# Designing a minibinder against dUTPase

The target is dUTPase: MQRQLDAHIEKEHPRQEGEDRLAKKILALQVELGELANELPEVFKYWSNKKNNYEKALKEYVDCLHFLLSIGLDENIGTLEWEQIEPWKRESIIDQFIDLFDCTVRLKTDITEYVIIWDYFIGLGEMLGFSWEEVEEAYLQKNAENHARQERGY

The starting minibinder is: MSEADVEALKRLRARLAVPEERLREVVRVLLSQLEEMEGEDTEAKKTVEALFQIAAYELKQAHKMYMTADEAIRRGEEELRRRRGGGQ

Predicted structure:
């Protein structure tokens, strides 16, 4: 279940007192955004002949989704219903990525960016051709795989 | 788009940043209130949650207005650069 992944991660990695877990999760989200862009070389790698890999990009997008959800749970904003995500799309995918990175930087000092970043994130998924159904299914599959590995690792 | 048009849009964009920041202040107030009500199951908490949804939506609209002006400025500046570099 997608809803259980963050609880599982928190169980495996207890918070240390005074730890700035928000900053760590923001950095993790930034790393996954970079990994997502790396699967889309046609967007920015003018020096390369590599083609976009949308299958791997979907997996990296799901990794981004994981950390975005995890941040919301840590900040007690993830318990609010997300009834009004309105995908926002810049004129180019490059600008979409740059704005997403800007949102992640601002999120460290202004939690209201969490409201904004979702519109950009869902907008990016639509620009890449991902339906929400595909994303949700991929997320649930990833969660089931992570759970199975943890059960075996005991 | 003329140079004067771009400058007018820049002034408008700067003015649009003010209502956006004001709405961020509202959202922060509502989030702070919800934090104080953590664990409550009251009609008052449900009211604050509804206010948060309204404020969050309005913040998104204000941000969109700012970014729409920003995009028009960027296009206008690019067009003016091409005219000066390519047509002169």
């Amino acid at each position: 279940m997608q809803r259980q992944l963050d609880a599982h991660i928190e169980k495996e990695h207890p918070r240390q007192e005074g730890e700035d877990r928000l900053a760590k999760k923001i950095l993790a989200l930034q790393v996954e955004l970079g990994e997502l862009a790396n699967e889309l070389p046609e967007v920015f790698k003018y020096w390369s002949n590599k083609k976009n890999n949308y299958e791997k990009a979907l997996k990296e997008y799901v990794d981004c989704l994981h950390f975005l959800l995890s941040i919301g749970l840590d900040e007690n904003i993830g318990t609010l219903e997300w009834e009004q995500i309105e995908p926002w799309k810049r004129e180019s995918i490059i600008d979409q990525f740059i704005d997403l990175f800007d949102c992640t930087v601002r999120l460290k000092t202004d939690i209201t960016e969490y409201v904004i970043i979702w519109d950009y994130f869902i907008g990016l998924g639509e620009m890449l051709g991902f339906s929400w159904e595909e994303v949700e299914e991929a997320y649930l599959q990833k969660n089931a795989e992570n759970h199975a590995r943890q059960e075996r690792g005991y | 788009m003329s140079e004067a048009d771009v400058e007018a849009l820049k002034r408008l964009r700067a003015r649009l940043a003010v209502p956006e920041e004001r709405l961020r202040e509202v959202v922060r107030v509502l989030l702070s209130q919800l934090e104080e009500m953590e664990g409550e199951d009251t009609e008052a908490k449900k009211t604050v949650e509804a206010l948060f949804q309204i404020a969050a939506y309005e913040l998104k609209q204000a941000h969109k207005m700012y970014m729409t002006a920003d995009e028009a400025i960027r296009r206008g500046e690019e067009e003016l650069r091409r005219r000066r570099g390519g047509g002169q």

All structures and binding outcomes here come from computational prediction, not from measurement.

## Trial 1

Problem: In the binder's first helix, R24 forms salt bridges with target D110 and E113 and hydrogen-bonds to T112, while R28 pairs with D110. In the second helix, K60 pairs with target D119 and touches V115 and the Q84 backbone. What do R24A, R28I and K60M do?

Solution: Predicted binding is weaker, so the starting design remains the incumbent. A24 and I28 rest against target T112, and M60 against I85, V115 and D119. Binder K64 picks up D119, but the lost charge pairs probably outweigh that gain.

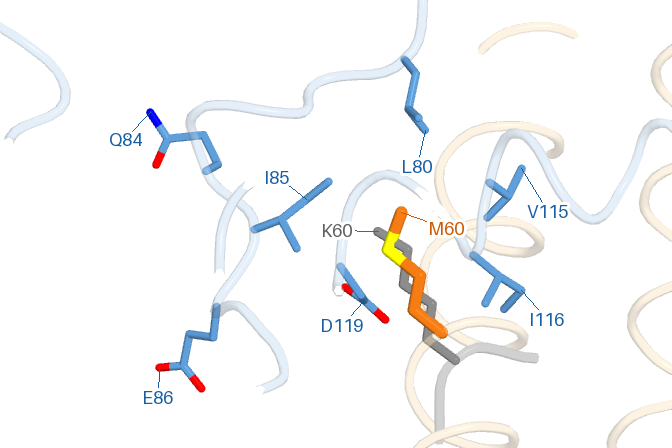
K60M near target I85, V115 and D119, with the old side chain gray, the new one orange and target residues blue. Dashes in these pictures mark polar contacts in a single prediction; a bond that most other predictions lack is treated as absent in the text.

## Trial 2

Problem: Binder R24 faces acidic D110 and E113, L34 in the first helix touches target L80, and R74 in the second pairs with target D95. How do R24E, L34K and R74V fare?

Solution: Predicted affinity is lower, and the incumbent stays. E24 places a negative charge beside both acids, K34 only grazes target N76 and I77, and V74 has no lasting contact. Repulsion and lost contacts could each contribute.

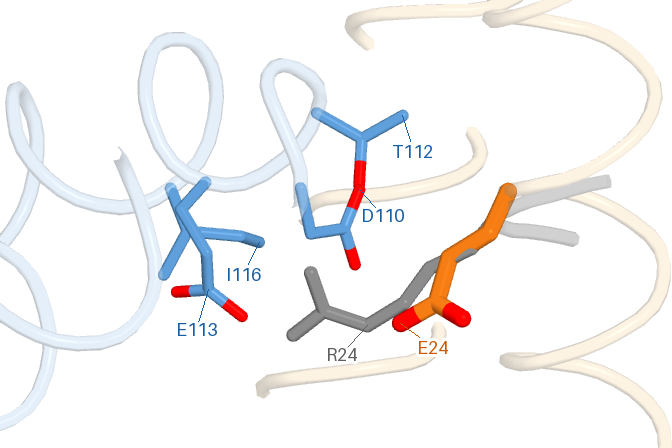
R24E with target D110, T112 and E113.

## Trial 3

Problem: Binder R24 engages target D110, T112 and E113, while F52 in the second helix lies against target I77, L80 and V115. What follows from R24Y and F52Y?

Solution: The pair is dropped, as predicted binding is weaker. Y24 hydrogen-bonds to E113 but cannot form salt bridges, and Y52 loses I77. Its added hydroxyl may suit this nonpolar patch poorly, though the two effects cannot be separated.

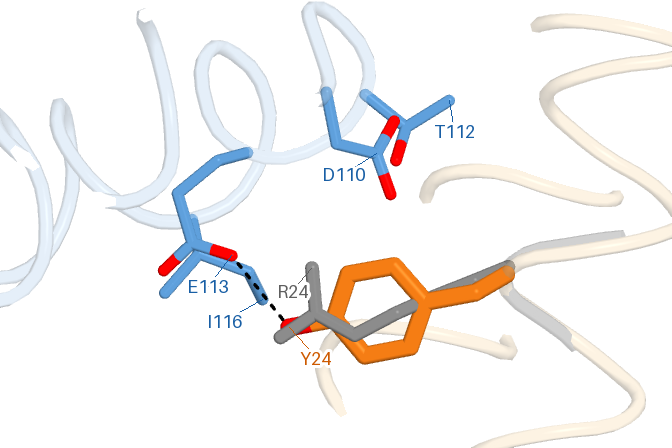
R24Y with target D110, T112 and E113.

## Trial 4

Problem: Late in the binder's second helix, E71 pairs with target R90 but lies near acidic E91, which pairs with binder R75. What happens with E71I and R75Q?

Solution: Predicted affinity hardly moves, and neither replacement is kept. I71 contacts target W88 and R90, while Q75 hydrogen-bonds to E91. New packing and relief from repulsion may offset the missing salt bridges.

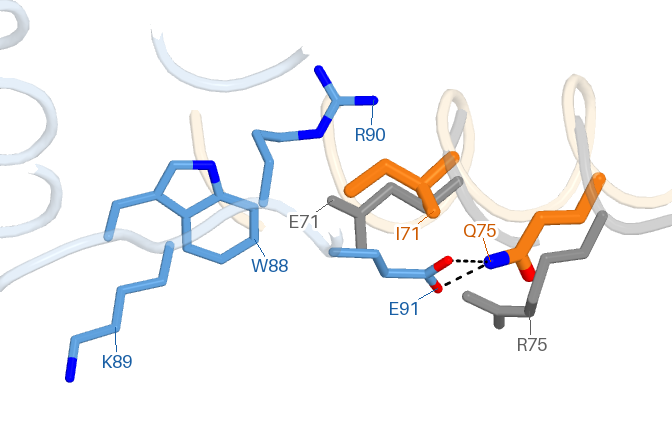
E71I and R75Q with target W88, R90 and E91.

## Trial 5

Problem: Binder A14 in the first helix and T42 in the loop have no lasting target contact, whereas K60 touches target Q84, V115 and D119. Do A14P, T42S and K60R matter?

Solution: The incumbent holds, with predicted binding about the same. P14 and S42 still lack steady partners. R60 keeps the D119 salt bridge and engages Q84 more fully, but binder Q61 and R74 lose their links to target E86 and D95, perhaps cancelling the benefit.

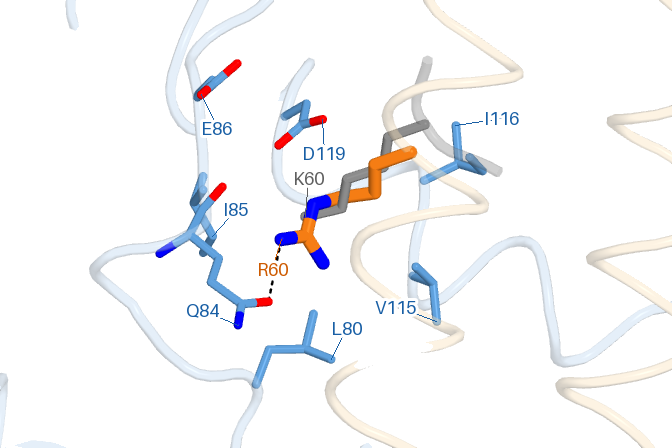
K60R with target Q84, V115 and D119.

## Trial 6

Problem: Binder E71 is attracted to target R90 and repelled by E91. The binder's own L80, in its second helix, has no steady target partner. What is the effect of E71Q and L80E?

Solution: Predicted affinity is essentially unchanged, and the incumbent remains. Q71 hydrogen-bonds to R90, and binder E80 finds no partner. Removing the charge at 71 plausibly gives up about as much attraction as repulsion.

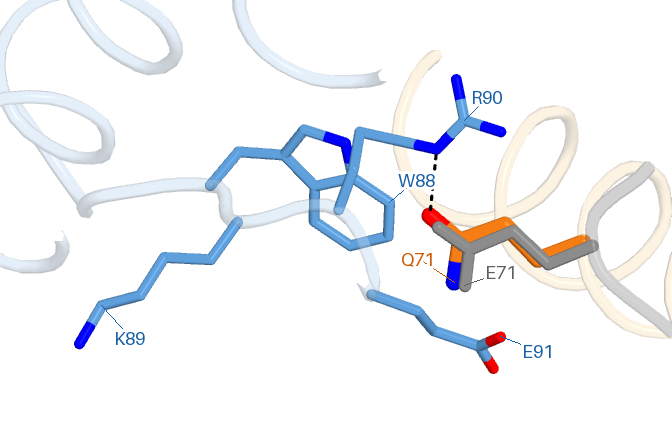
E71Q with target R90 and E91.

## Trial 7

Problem: V27 in the binder's first helix touches target T112, and M67 in the second touches W88 and R90. How does the design respond to V27A and M67L?

Solution: There is little change in predicted binding, so both are set aside. A27 still reaches T112, while L67 keeps W88 and trades R90 for target Y120. Both sites seem to accept a different nonpolar side chain.

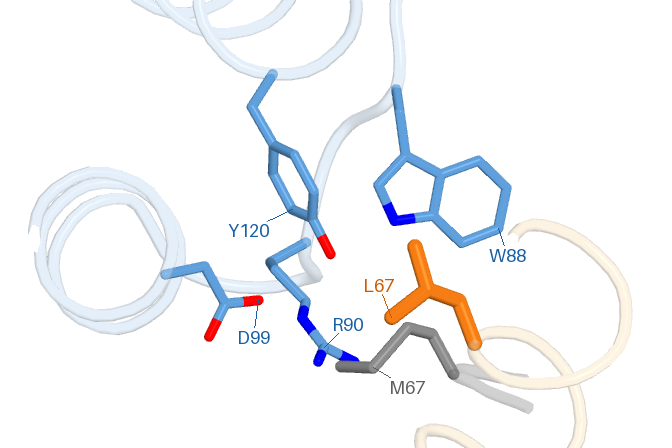
M67L with target W88, R90 and Y120.

## Trial 8

Problem: E38 in the binder's loop grazes target N76, and binder R75 forms a salt bridge with E91. What do E38Y and R75K bring?

Solution: Predicted affinity stays level, leaving the incumbent in place. K75 preserves the salt bridge, as expected of another basic residue. Y38 settles against target R15 and N76, and the contacts do not explain why this adds nothing.

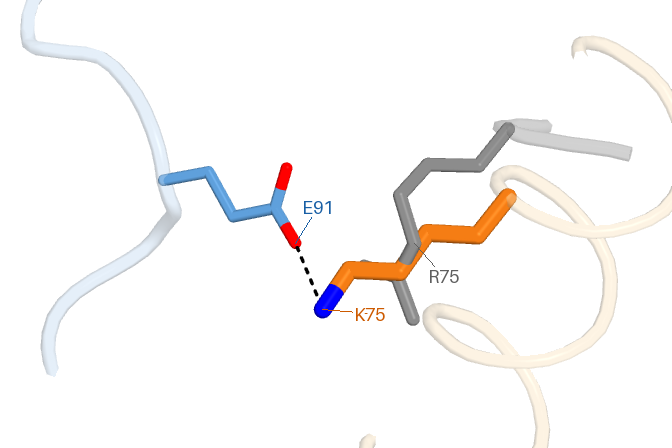
R75K with target E91.

## Trial 9

Problem: Binder R24 engages target D110, T112 and E113, and L34 touches target L80. What comes of R24H and L34M?

Solution: Predicted binding is comparable, and neither is adopted. H24 hydrogen-bonds to D110 and T112, while M34 shifts to target T79. Salt bridges at 24 therefore appear dispensable when these polar links remain, as they do not with alanine, glutamate or tyrosine.

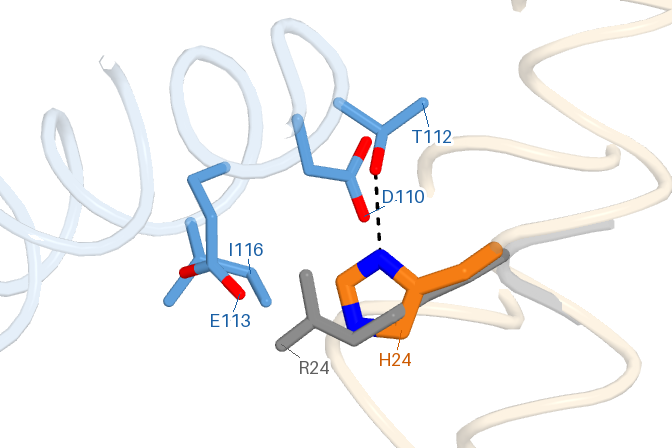
R24H with target D110, T112 and E113.

## Trial 10

Problem: In the binder's second helix, E49 brushes target L80 and Q61 hydrogen-bonds to target E86. How do E49D and Q61E affect binding?

Solution: Predicted affinity is much the same, so the incumbent continues. D49 gains a hydrogen bond to target T79, while E61 puts like charges together at E86. The effects may cancel, or both may be small.

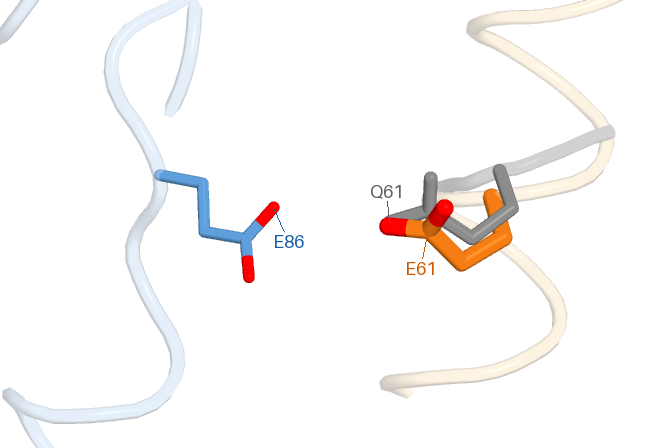
Q61E with target E86.

## Trial 11

Problem: Y57, midway along the binder's second helix, makes only glancing contact with target Q84 and E86. Binder E71 sits by target R90 and E91. What results from Y57N and E71Q?

Solution: Predicted binding is stronger, and this design becomes the incumbent. N57 fits against target W82 and E83 and hydrogen-bonds to the E83 backbone. Q71 bonds to R90 and touches E91 without charge repulsion. Trial 6 hints that E71Q does little, so a closer fit of the small amide at 57 is a plausible cause, though it is not tested alone.

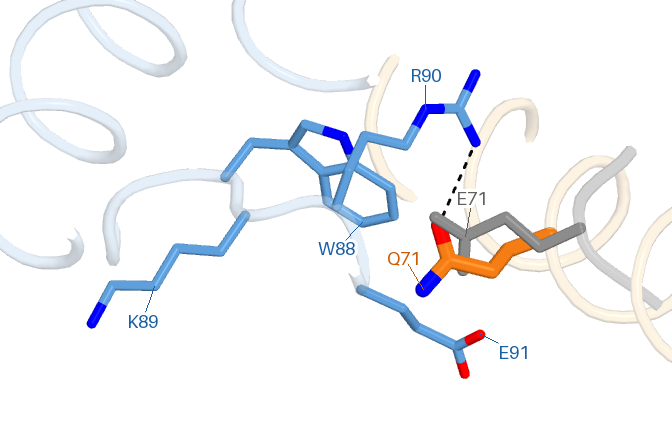
E71Q with target R90 and E91.

## Trial 12

Problem: In the incumbent's second helix, Q53 lies against target E81 and W82, and Q61 now has no lasting contact. What do Q53H and Q61N change?

Solution: No real shift in predicted affinity appears, and both are left behind. H53 keeps those neighbours and adds target E83, while N61 remains unengaged. The histidine ring seems to do much the same job as glutamine.

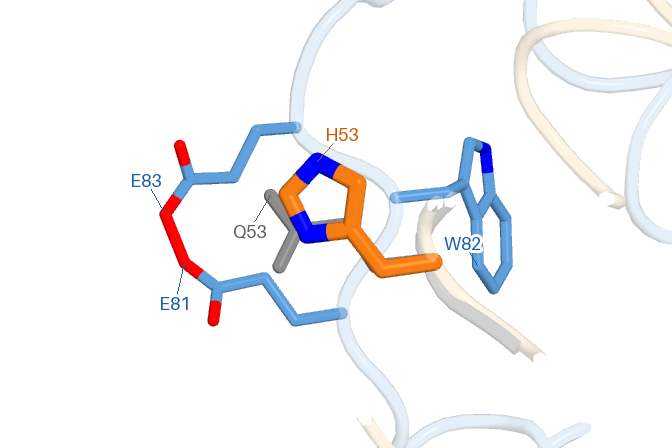
Q53H with target E81, W82 and E83.

## Trial 13

Problem: L31 in the binder's first helix touches target I77, and loop residue E38 grazes N76. Binder K60 touches V115 and pairs with D119. How do L31F, E38R and K60R perform?

Solution: Predicted affinity is higher, and all three enter the incumbent. F31 spans target E75, I77 and I111. R38 meets N76 and hydrogen-bonds to the target D74 backbone, despite the like charge of nearby R15. R60 retains D119 and bonds to the backbone of W82 and I85. Fuller packing and backbone bonding probably help, but no one replacement can be credited, and K60R brings no net gain in trial 5.

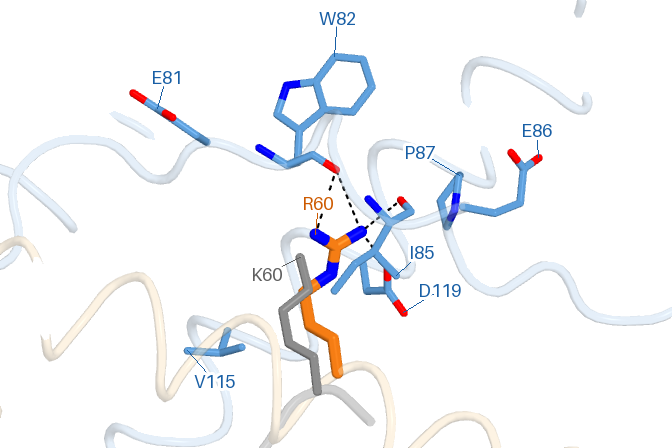
K60R with target W82, I85, V115 and D119.

## Trial 14

Problem: Binder R28 pairs with target D110 and touches T112, F31 covers E75, I77 and I111, and R38 engages N76 and the D74 backbone. What is the result of R28Q, F31W and R38Q?

Solution: With these, predicted binding is weaker, so the incumbent stands. Q28 only skims its neighbours, and Q38 loses the D74 bond. W31 keeps I77 and I111 and bonds to the E75 backbone. The missing arginine interactions are a likely cost, although tryptophan's bulk may also matter.

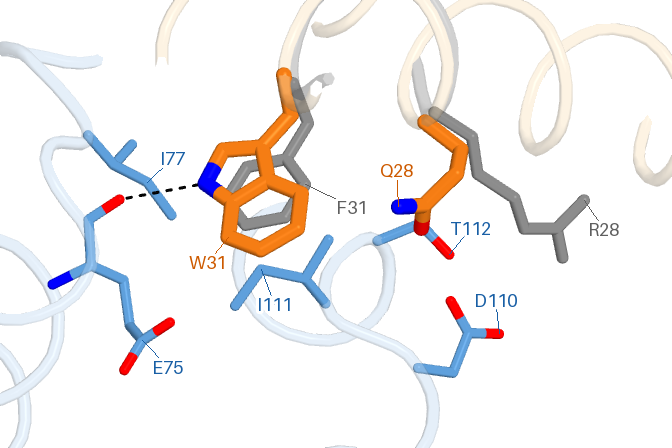
F31W and R28Q with target E75, I77, D110, I111 and T112.

## Trial 15

Problem: In the binder's second helix, K64 touches target W88 and hydrogen-bonds to the E86 backbone, while R75 pairs with E91. Where do K64H and R75M lead?

Solution: The incumbent takes on both, because predicted binding is stronger. H64 nestles against target P87, W88 and D119 and hydrogen-bonds to D119. M75 has no steady contact, but binder R74 takes over the E91 salt bridge. A ring that both packs and hydrogen-bonds may supply the gain, with R74 covering the loss at 75.

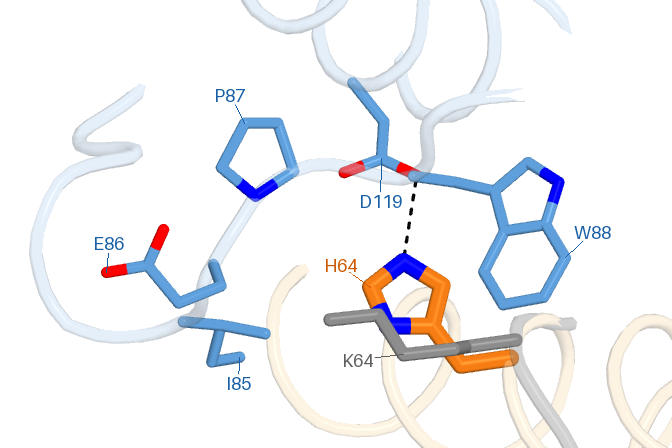
K64H with target P87, W88 and D119.

## Trial 16

Problem: Binder Q71 touches target E91, and R74 pairs with E91 while lying near positively charged R90. What happens with Q71R and R74Y?

Solution: Predicted affinity is far lower, and both are rejected. R71 pairs with E91, while Y74 has no lasting contact. Farther away, binder F52 loses target L80 and Q53 loses E81. The local exchange hardly explains so large a drop, but the distant losses suggest that the helix sits differently.

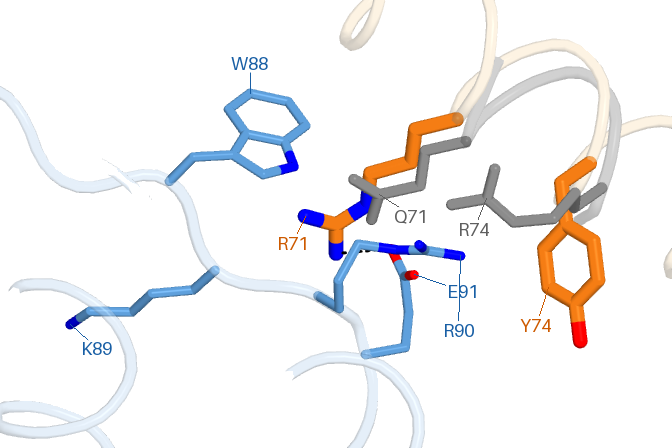
Q71R and R74Y with target R90 and E91.

## Trial 17

Problem: Binder F52 rests on target I77 and L80. Along the same helix, H63 touches target I116 and Y120 and hydrogen-bonds to Y120. How do F52M and H63I fare?

Solution: Predicted binding is much weaker, so the incumbent is retained. M52 only brushes L80, and I63 keeps I116 but loses Y120. Binder F31 and K45 also lose contacts with target E75 and N76. Both rings probably help seat the helix, though their shares are unknown.

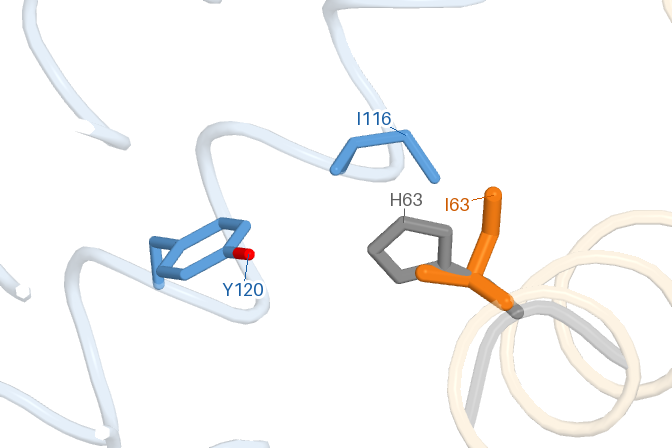
H63I with target I116 and Y120.

## The final design

The best design comes from trial 15 and carries L31F, E38R, Y57N, K60R, K64H, E71Q and R75M. Its interface is confidently modelled, and its predicted binding is far stronger than that of the starting design.

Its sequence is: MSEADVEALKRLRARLAVPEERLREVVRVLFSQLEEMRGEDTEAKKTVEALFQIAANELRQAHHMYMTADQAIRMGEEELRRRRGGGQ

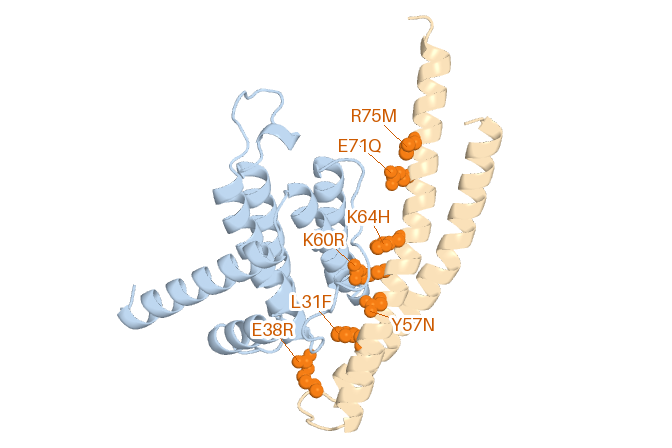
The whole final complex, with the target pale blue, the binder pale orange and side chains that differ from the start as orange spheres.

## What the predictions favor

Because the replacements come in groups, preferences at single positions are inferences. Against target D110, T112 and E113, the predictions favor hydrogen-bond donors: arginine or histidine at binder 24 and arginine at 28. The nonpolar surface of target I77, L80 and I111 suits phenylalanine at binder 31 and 52.

The target loop from W82 to W88 suits side chains that fit closely and can hydrogen-bond: asparagine at binder 57, arginine at 60 and histidine at 64, the last two also engaging D119. Binder H63 supplies a ring and a hydrogen bond for target Y120. At the edges, the favored design has arginine at 38 for the target D74 backbone, glutamine at 71, and arginine at 74 for target E91. Binder positions 27, 61, 67 and 75 are more forgiving.

The predictions argue against an acid at binder 24, stripping the basic residues from 24, 28 and 60, removing the rings at 52 and 63 together, and combining arginine at 71 with tyrosine at 74.